# Fitting a nanobody to arsenate reductase

The binder covers a patch of loops and adjoining helices on arsenate reductase from Verrucomicrobiota, a surface that mixes aromatic rings, prolines and charged side chains.

Target sequence: MYANLLFICTGNYYRSRFAEAVFNYHASARDLPWRAGSRGLAVGPTPFPLSPFARSRLQELGIPLSHTRQFPLSLSEEDLAQAAHAIALQEREHRPMIARLFPEWVGRIRFWDIDDVDRSPAAIALPKLENHVLLLLNELAGVASETGSRRMPLESPGGGRARSAERLAWRRSNL

Starting nanobody: QVQLVESGGGLVQPGRSLRLSCAASGYIFGILIMAWYRQAPGKQRELVASIASDGYTYYADSVKGRFTISRDNGKNTVYLQMNSLKPEDTAVYYCNVNWRRYWGQGTQVTVSS

The two are predicted to dock like this:
Amino acid sequence: MYANLLFICTGNYYRSRFAEAVFNYHASARDLPWRAGSRGLAVGPTPFPLSPFARSRLQELGIPLSHTRQFPLSLSEEDLAQAAHAIALQEREHRPMIARLFPEWVGRIRFWDIDDVDRSPAAIALPKLENHVLLLLNELAGVASETGSRRMPLESPGGGRARSAERLAWRRSNL
Amino acid sequence: QVQLVESGGGLVQPGRSLRLSCAASGYIFGILIMAWYRQAPGKQRELVASIASDGYTYYADSVKGRFTISRDNGKNTVYLQMNSLKPEDTAVYYCNVNWRRYWGQGTQVTVSS
Repeated sequence: MYANLLFICTGNYYRSRFAEAVFNYHASARDLPWRAGSRGLAVGPTPFPLSPFARSRLQELGIPLSHTRQFPLSLSEEDLAQAAHAIALQEREHRPMIARLFPEWVGRIRFWDIDDVDRSPAAIALPKLENHVLLLLNELAGVASETGSRRMPLESPGGGRARSAERLAWRRSNL
Repeated sequence: QVQLVESGGGLVQPGRSLRLSCAASGYIFGILIMAWYRQAPGKQRELVASIASDGYTYYADSVKGRFTISRDNGKNTVYLQMNSLKPEDTAVYYCNVNWRRYWGQGTQVTVSS
């Protein structure tokens, strides 16, 4: 059983798709009981699948594109209700959007500081985002370790919950 | 801080052509998507065409085969070649960068006899 993590950016074309792919690749390789999805707060009307900036960096890292969705997808309240944790990638950009669109949820979302390509080159922003994802993975692995949720024989992923839940009242009982 | 300046609009007869251009200037490190939207009086703004940084394009059905979008990444400039213009193409045309984040002030295109 996997706990669901949600990465949120504006278009779900670039940053959140990269974060999703990096997270899922490493979570799978480390046998962590976590998987990520991603969504956009303002998905554009064109059916473009994935930013060449994200695609190129994932290729450099050897991360298969199968670890992210094929196309952008808009964020819904149901997505927020089902996620154990949600992370919006740029607080200055995304906090006001979430406060407008999902006011009851803004206090339950973690915010990072990853700029879009207009304010930060991909060569700087994507390694920074990768590092945030890797630190998050270590945090989640520590939570699993603290609860004694090691790789049990076969089908027993840890019963531990995300450690970030200590800072947030994440009670994902109402999925 | 980021300015989008459209040019190339005007009044033309049906069947004729116009070429719109839009240059993005100011402090911008990179551009994901460049697009053209249009808005006729009393109507909602609608997407006309968009182009990704690798040259992949999308066109609204109403303009396919008549309009061509292109971009020059070195100049942060997007173009719209509009051929076989019809009266229903009459609108203010807006340049857009990175989805809905940056907008130009628009350029009027009027197609009438």

Numbering runs sequentially along each chain, not by an antibody scheme. All structures and outcomes come from a prediction model and its scoring of the interface, with nothing measured in a lab. Each design makes one edit to the incumbent, the best design so far.

## 1. I33->M

Binder I33, in CDR1, rests against the rings of target Y13 and F48. With methionine, the design is far less likely to bind, by the model, and I33 stays. No reliable pose emerges to show new contacts. Perhaps a compact, branched side chain fits these rings better than a long, flexible one.

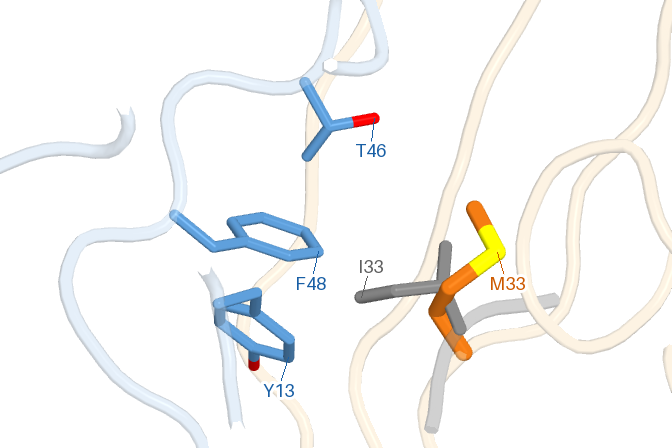
I33->M beside target Y13, T46 and F48, with the old side chain gray, the new one orange and target residues blue. In every panel, a dashed line is a polar contact in that particular model; a bond that most other predictions lack is treated as absent in the text.

## 2. G30->I

In CDR1, binder G30 shares a backbone hydrogen bond with target V117. The edit is predicted to weaken binding greatly and is dropped. The model cannot place this binder with confidence. A close approach between backbones may leave no room for isoleucine, or the loop may need glycine's flexibility.

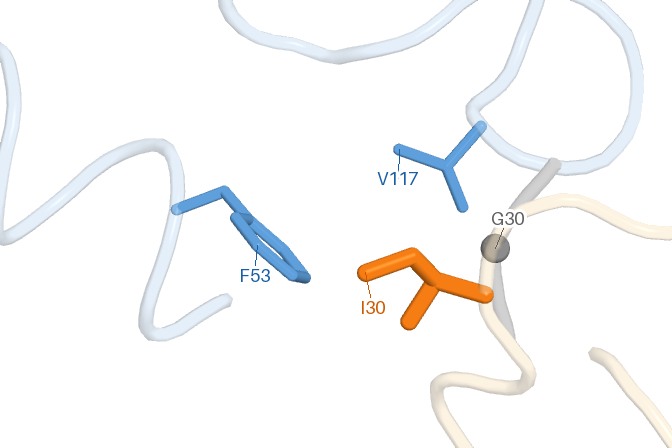
G30->I with target F53 and V117.

## 3. D54->T

Binder D54, in CDR2, touches target P52 and forms a salt bridge with target R55. Threonine is far inferior by the score, so the incumbent stands. T54 still meets P52, but a neutral side chain cannot keep the salt bridge, the likely cause. Across the interface, binder F29 also loses its hold on target D118.

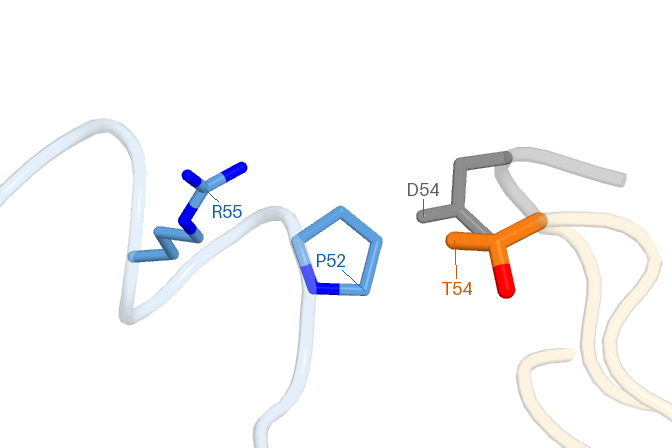
D54->T with target P52 and R55.

## 4. R101->F

Binder R101, in CDR3, forms salt bridges with target E93, D116 and D118, while lying near the target's positive R15. The model rates the edited design less likely to bind, and arginine stays. F101 lies against D116 and D118 without balancing their charge, which probably explains the decline. Hydrogen bonds from binder F29 and Y102 to D118 disappear too.

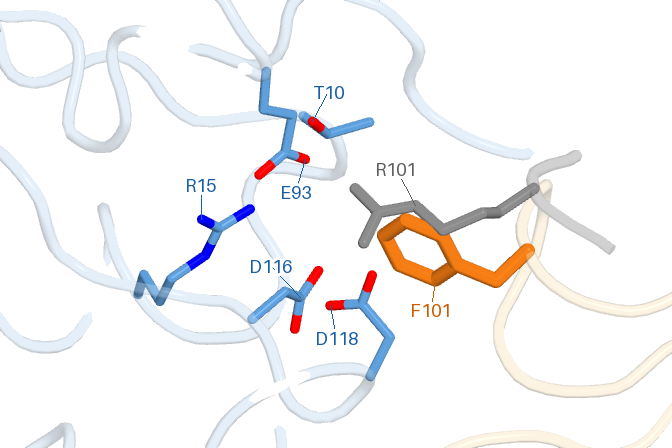
R101->F with target R15, E93, D116 and D118.

## 5. F29->Y

Binder F29, in CDR1, lies along the target loop from D118 to P121, with a backbone hydrogen bond to D118. Tyrosine is predicted to strengthen binding, and this design becomes the incumbent. Y29 keeps the same contacts. Elsewhere, target T46 trades its contact with binder Y58 for a hydrogen bond with binder S50. Nothing at position 29 itself explains the gain.

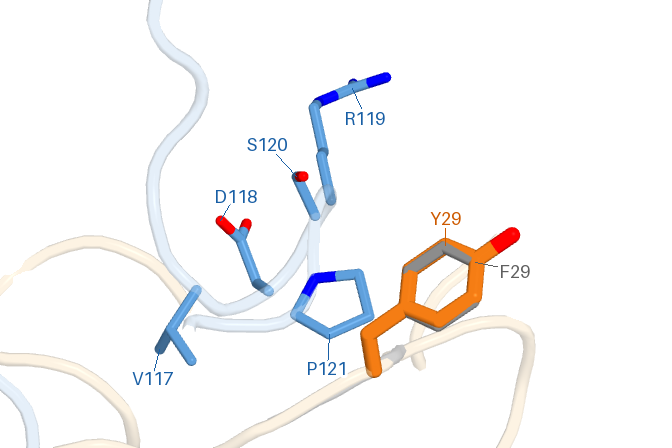
F29->Y along target V117 to P121.

## 6. I51->F

In CDR2, binder I51 only grazes target F48. By the score, the edit is far inferior, and it is discarded. F51 is just as marginal a partner for F48, so the contacts offer no explanation. This position usually faces a nanobody's core, where a larger ring might disturb the support for CDR2.

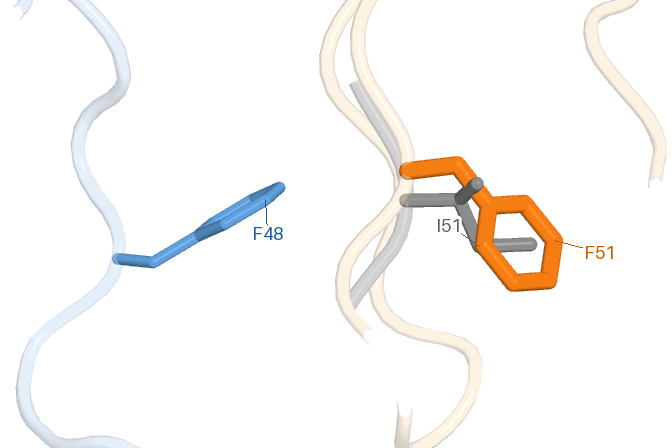
I51->F with target F48.

## 7. W99->N

In the incumbent, W99 of CDR3 sits against target G11, Y13 and G44. Asparagine makes the design more likely to bind, by the model, and is carried forward with Y29.

N99 forms hydrogen bonds to the backbone of target A42 and G44. Its neighbour, binder R100, now bonds to the backbone of target V43 and touches P45. Exposed backbone is polar even when its side chains are not, so a small amide plausibly suits this loop better than a bulky ring.

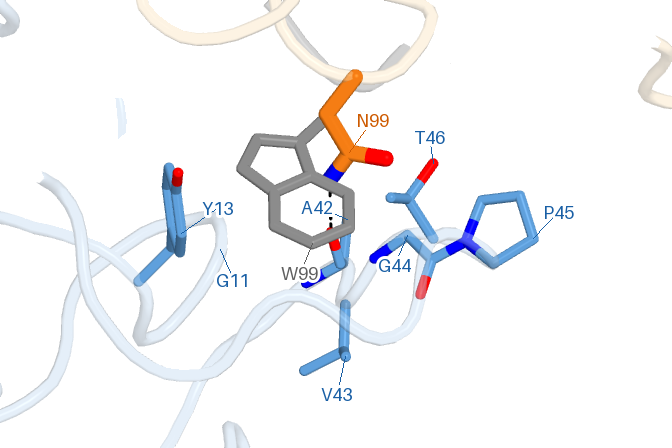
W99->N with target G11, Y13 and A42 to T46.

## 8. R100->P

This edit replaces binder R100, with its hydrogen bond to target V43 and its contact with P45. The result is superior by the score, and P100 joins Y29 and N99 in the incumbent.

Proline nestles against target T10 and A42 instead. Binder I33 and L47 gain contact with target T46, and binder R101 fits more closely against target D118. Proline restricts its own backbone, so it may hold CDR3 in a shape worth more than the lost hydrogen bond.

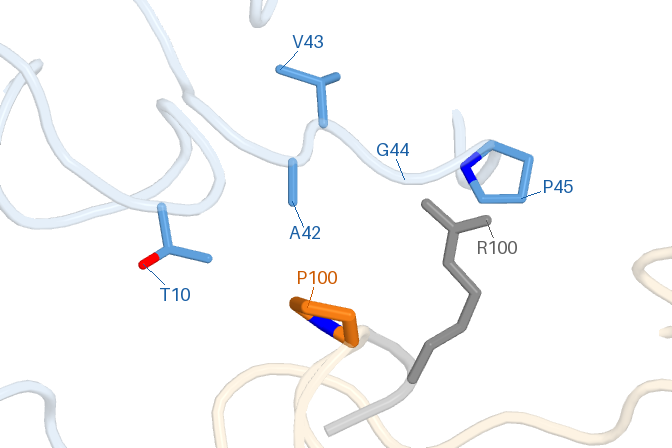
R100->P with target T10 and A42 to P45.

## 9. R101->K

Binder R101 still pairs with target E93, D116 and D118, and presses against both aspartates. Lysine leaves predicted binding about unchanged, so the incumbent keeps arginine. K101 retains the salt bridges without the close packing. Taken with the phenylalanine result, this suggests that positive charge matters more here than exact shape.

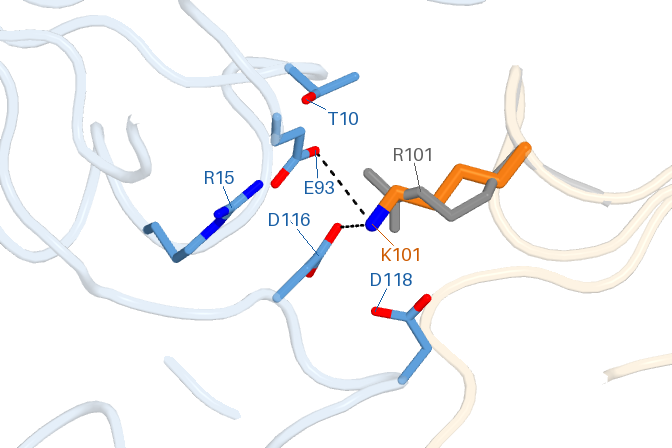
R101->K with target R15, E93, D116 and D118.

## 10. Y58->L

Binder Y58, in CDR2, leans on target P47 and F48. The model predicts much weaker binding with leucine, and Y58 remains. L58 touches target T46 and F48 but misses P47. Binder I33 and S50 lose packing with T46, as does binder S53 with target F53. A flat ring probably covers the proline and phenylalanine in a way leucine cannot.

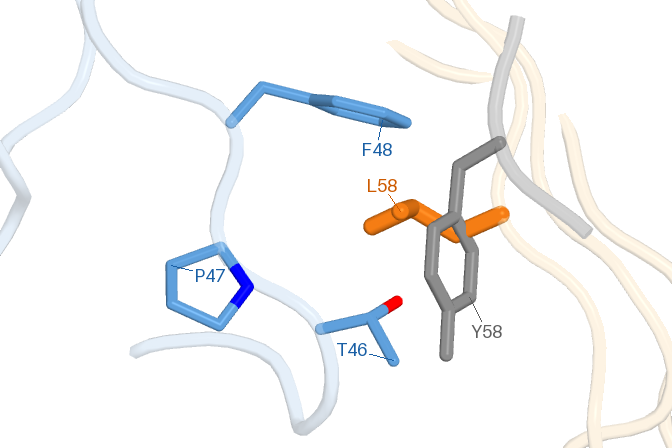
Y58->L with target T46, P47 and F48.

## 11. P100->S

Binder P100 contacts target T10 and A42. With serine the design is much less likely to bind, by the model, and proline stays. S100 finds no lasting partner, the binder shifts on the target, and its Y29 loses the backbone bond to target D118. Both arginine and proline reach the target from here, whereas serine may offer neither the reach of one nor the rigidity of the other.

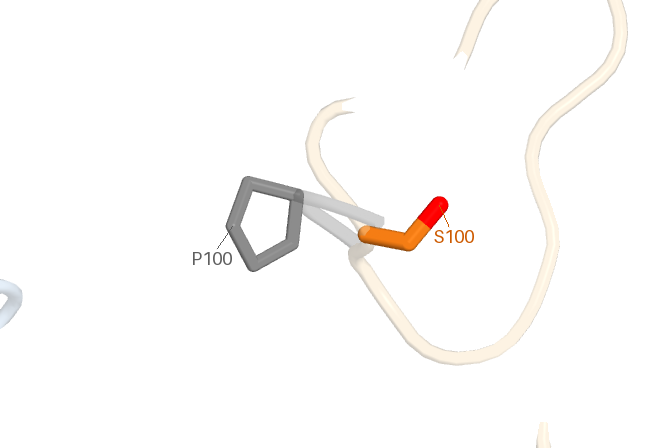
P100->S, with the old binder laid onto the new pose and no target residue close enough to draw.

## 12. Y29->F

This edit restores the starting residue where binder Y29 lines target D118 to P121. The two designs are about level by the score, and Y29 is retained. F29 makes the same contacts, including the backbone bond. The hydroxyl therefore seems dispensable once N99 and P100 are present: an edit's value can depend on the rest of the sequence.

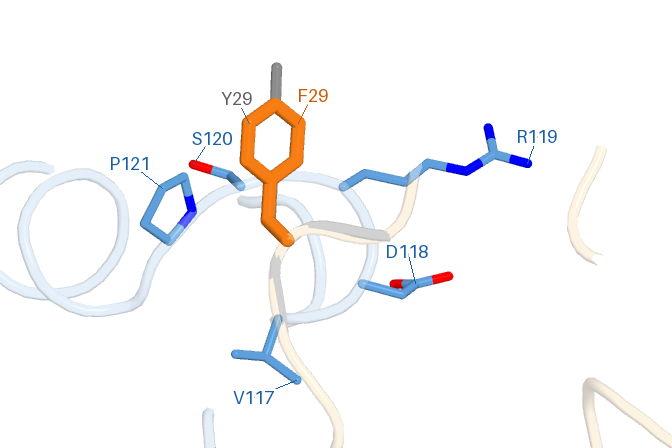
Y29->F along target V117 to P121.

## 13. I31->T

Binder I31, in CDR1, makes only glancing contact with target F53 and V117. Threonine is predicted to weaken binding sharply and is not kept. T31 still brushes F53, but binder I28 and Y29 lose their contacts with target D118, including the backbone bond. The hydrophobic isoleucine may brace CDR1 so that its neighbours can reach the target.

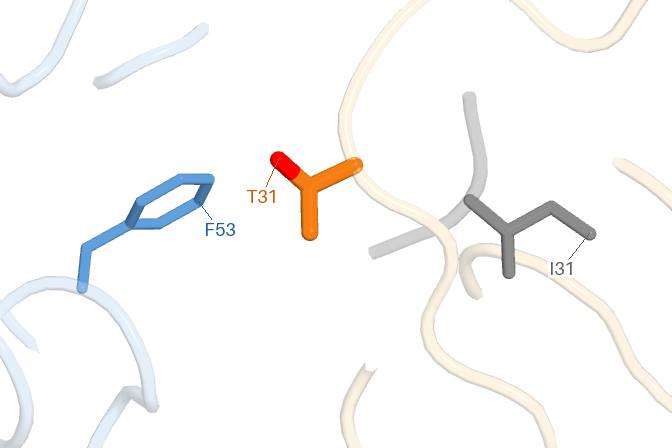
I31->T with target F53, the old binder laid onto the new pose.

## 14. Y102->F

Binder Y102, in CDR3, both touches target D118 and forms a hydrogen bond to it. The edited design is inferior by the score, leaving the incumbent in place. F102 keeps the contact but lacks the hydroxyl for the bond, the likely cost. Packing also loosens between binder R101 and D118, and between binder I33 and target T46.

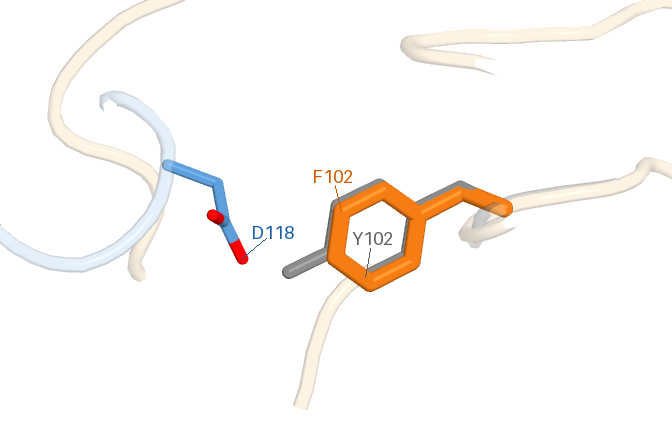
Y102->F with target D118, the old binder laid onto the new pose.

## 15. Y29->D

Binder Y29 covers target D118 to P121 and bonds to the backbone of D118. By the model, aspartate makes binding far less likely, and the edit is dropped. The pose is too uncertain to read contacts from. Since both aromatic residues are accepted here, the probable causes are the missing ring and a negative charge brought near D118.

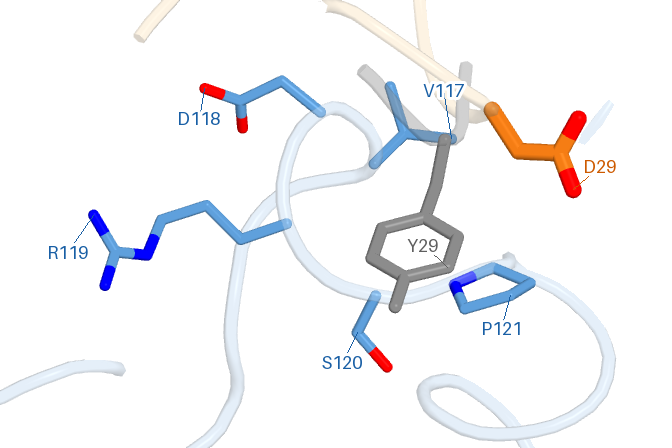
Y29->D with target V117 to P121, the variant laid onto the earlier design's pose.

## What this target wants from a binder

The best overall is design 8, which carries F29->Y, W99->N and R100->P. It is far superior to the start by the score, and its interface is predicted with confidence.

Final sequence: QVQLVESGGGLVQPGRSLRLSCAASGYIYGILIMAWYRQAPGKQRELVASIASDGYTYYADSVKGRFTISRDNGKNTVYLQMNSLKPEDTAVYYCNVNNPRYWGQGTQVTVSS

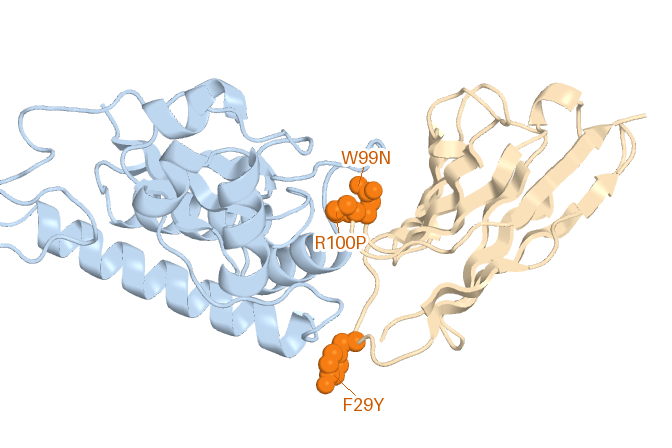
The whole final complex, with the target pale blue, the binder pale orange and side chains that differ from the start as orange spheres.

Around the target's acidic E93, D116 and D118, the predictions favor a positive side chain at binder position 101, tyrosine at 102 and an aromatic ring at 29. Along the target loop from A42 to F48, they favor a small hydrogen-bonding asparagine at binder position 99, proline at 100, isoleucine at 33 and tyrosine at 58. Target R55 appears to want an acidic partner at binder position 54.

The predictions argue against removing those salt bridges, adding bulk at binder G30, or placing aspartate at 29 or serine at 100. They also favor keeping binder I31 and I51, which hardly meet the target but may support the loops that do.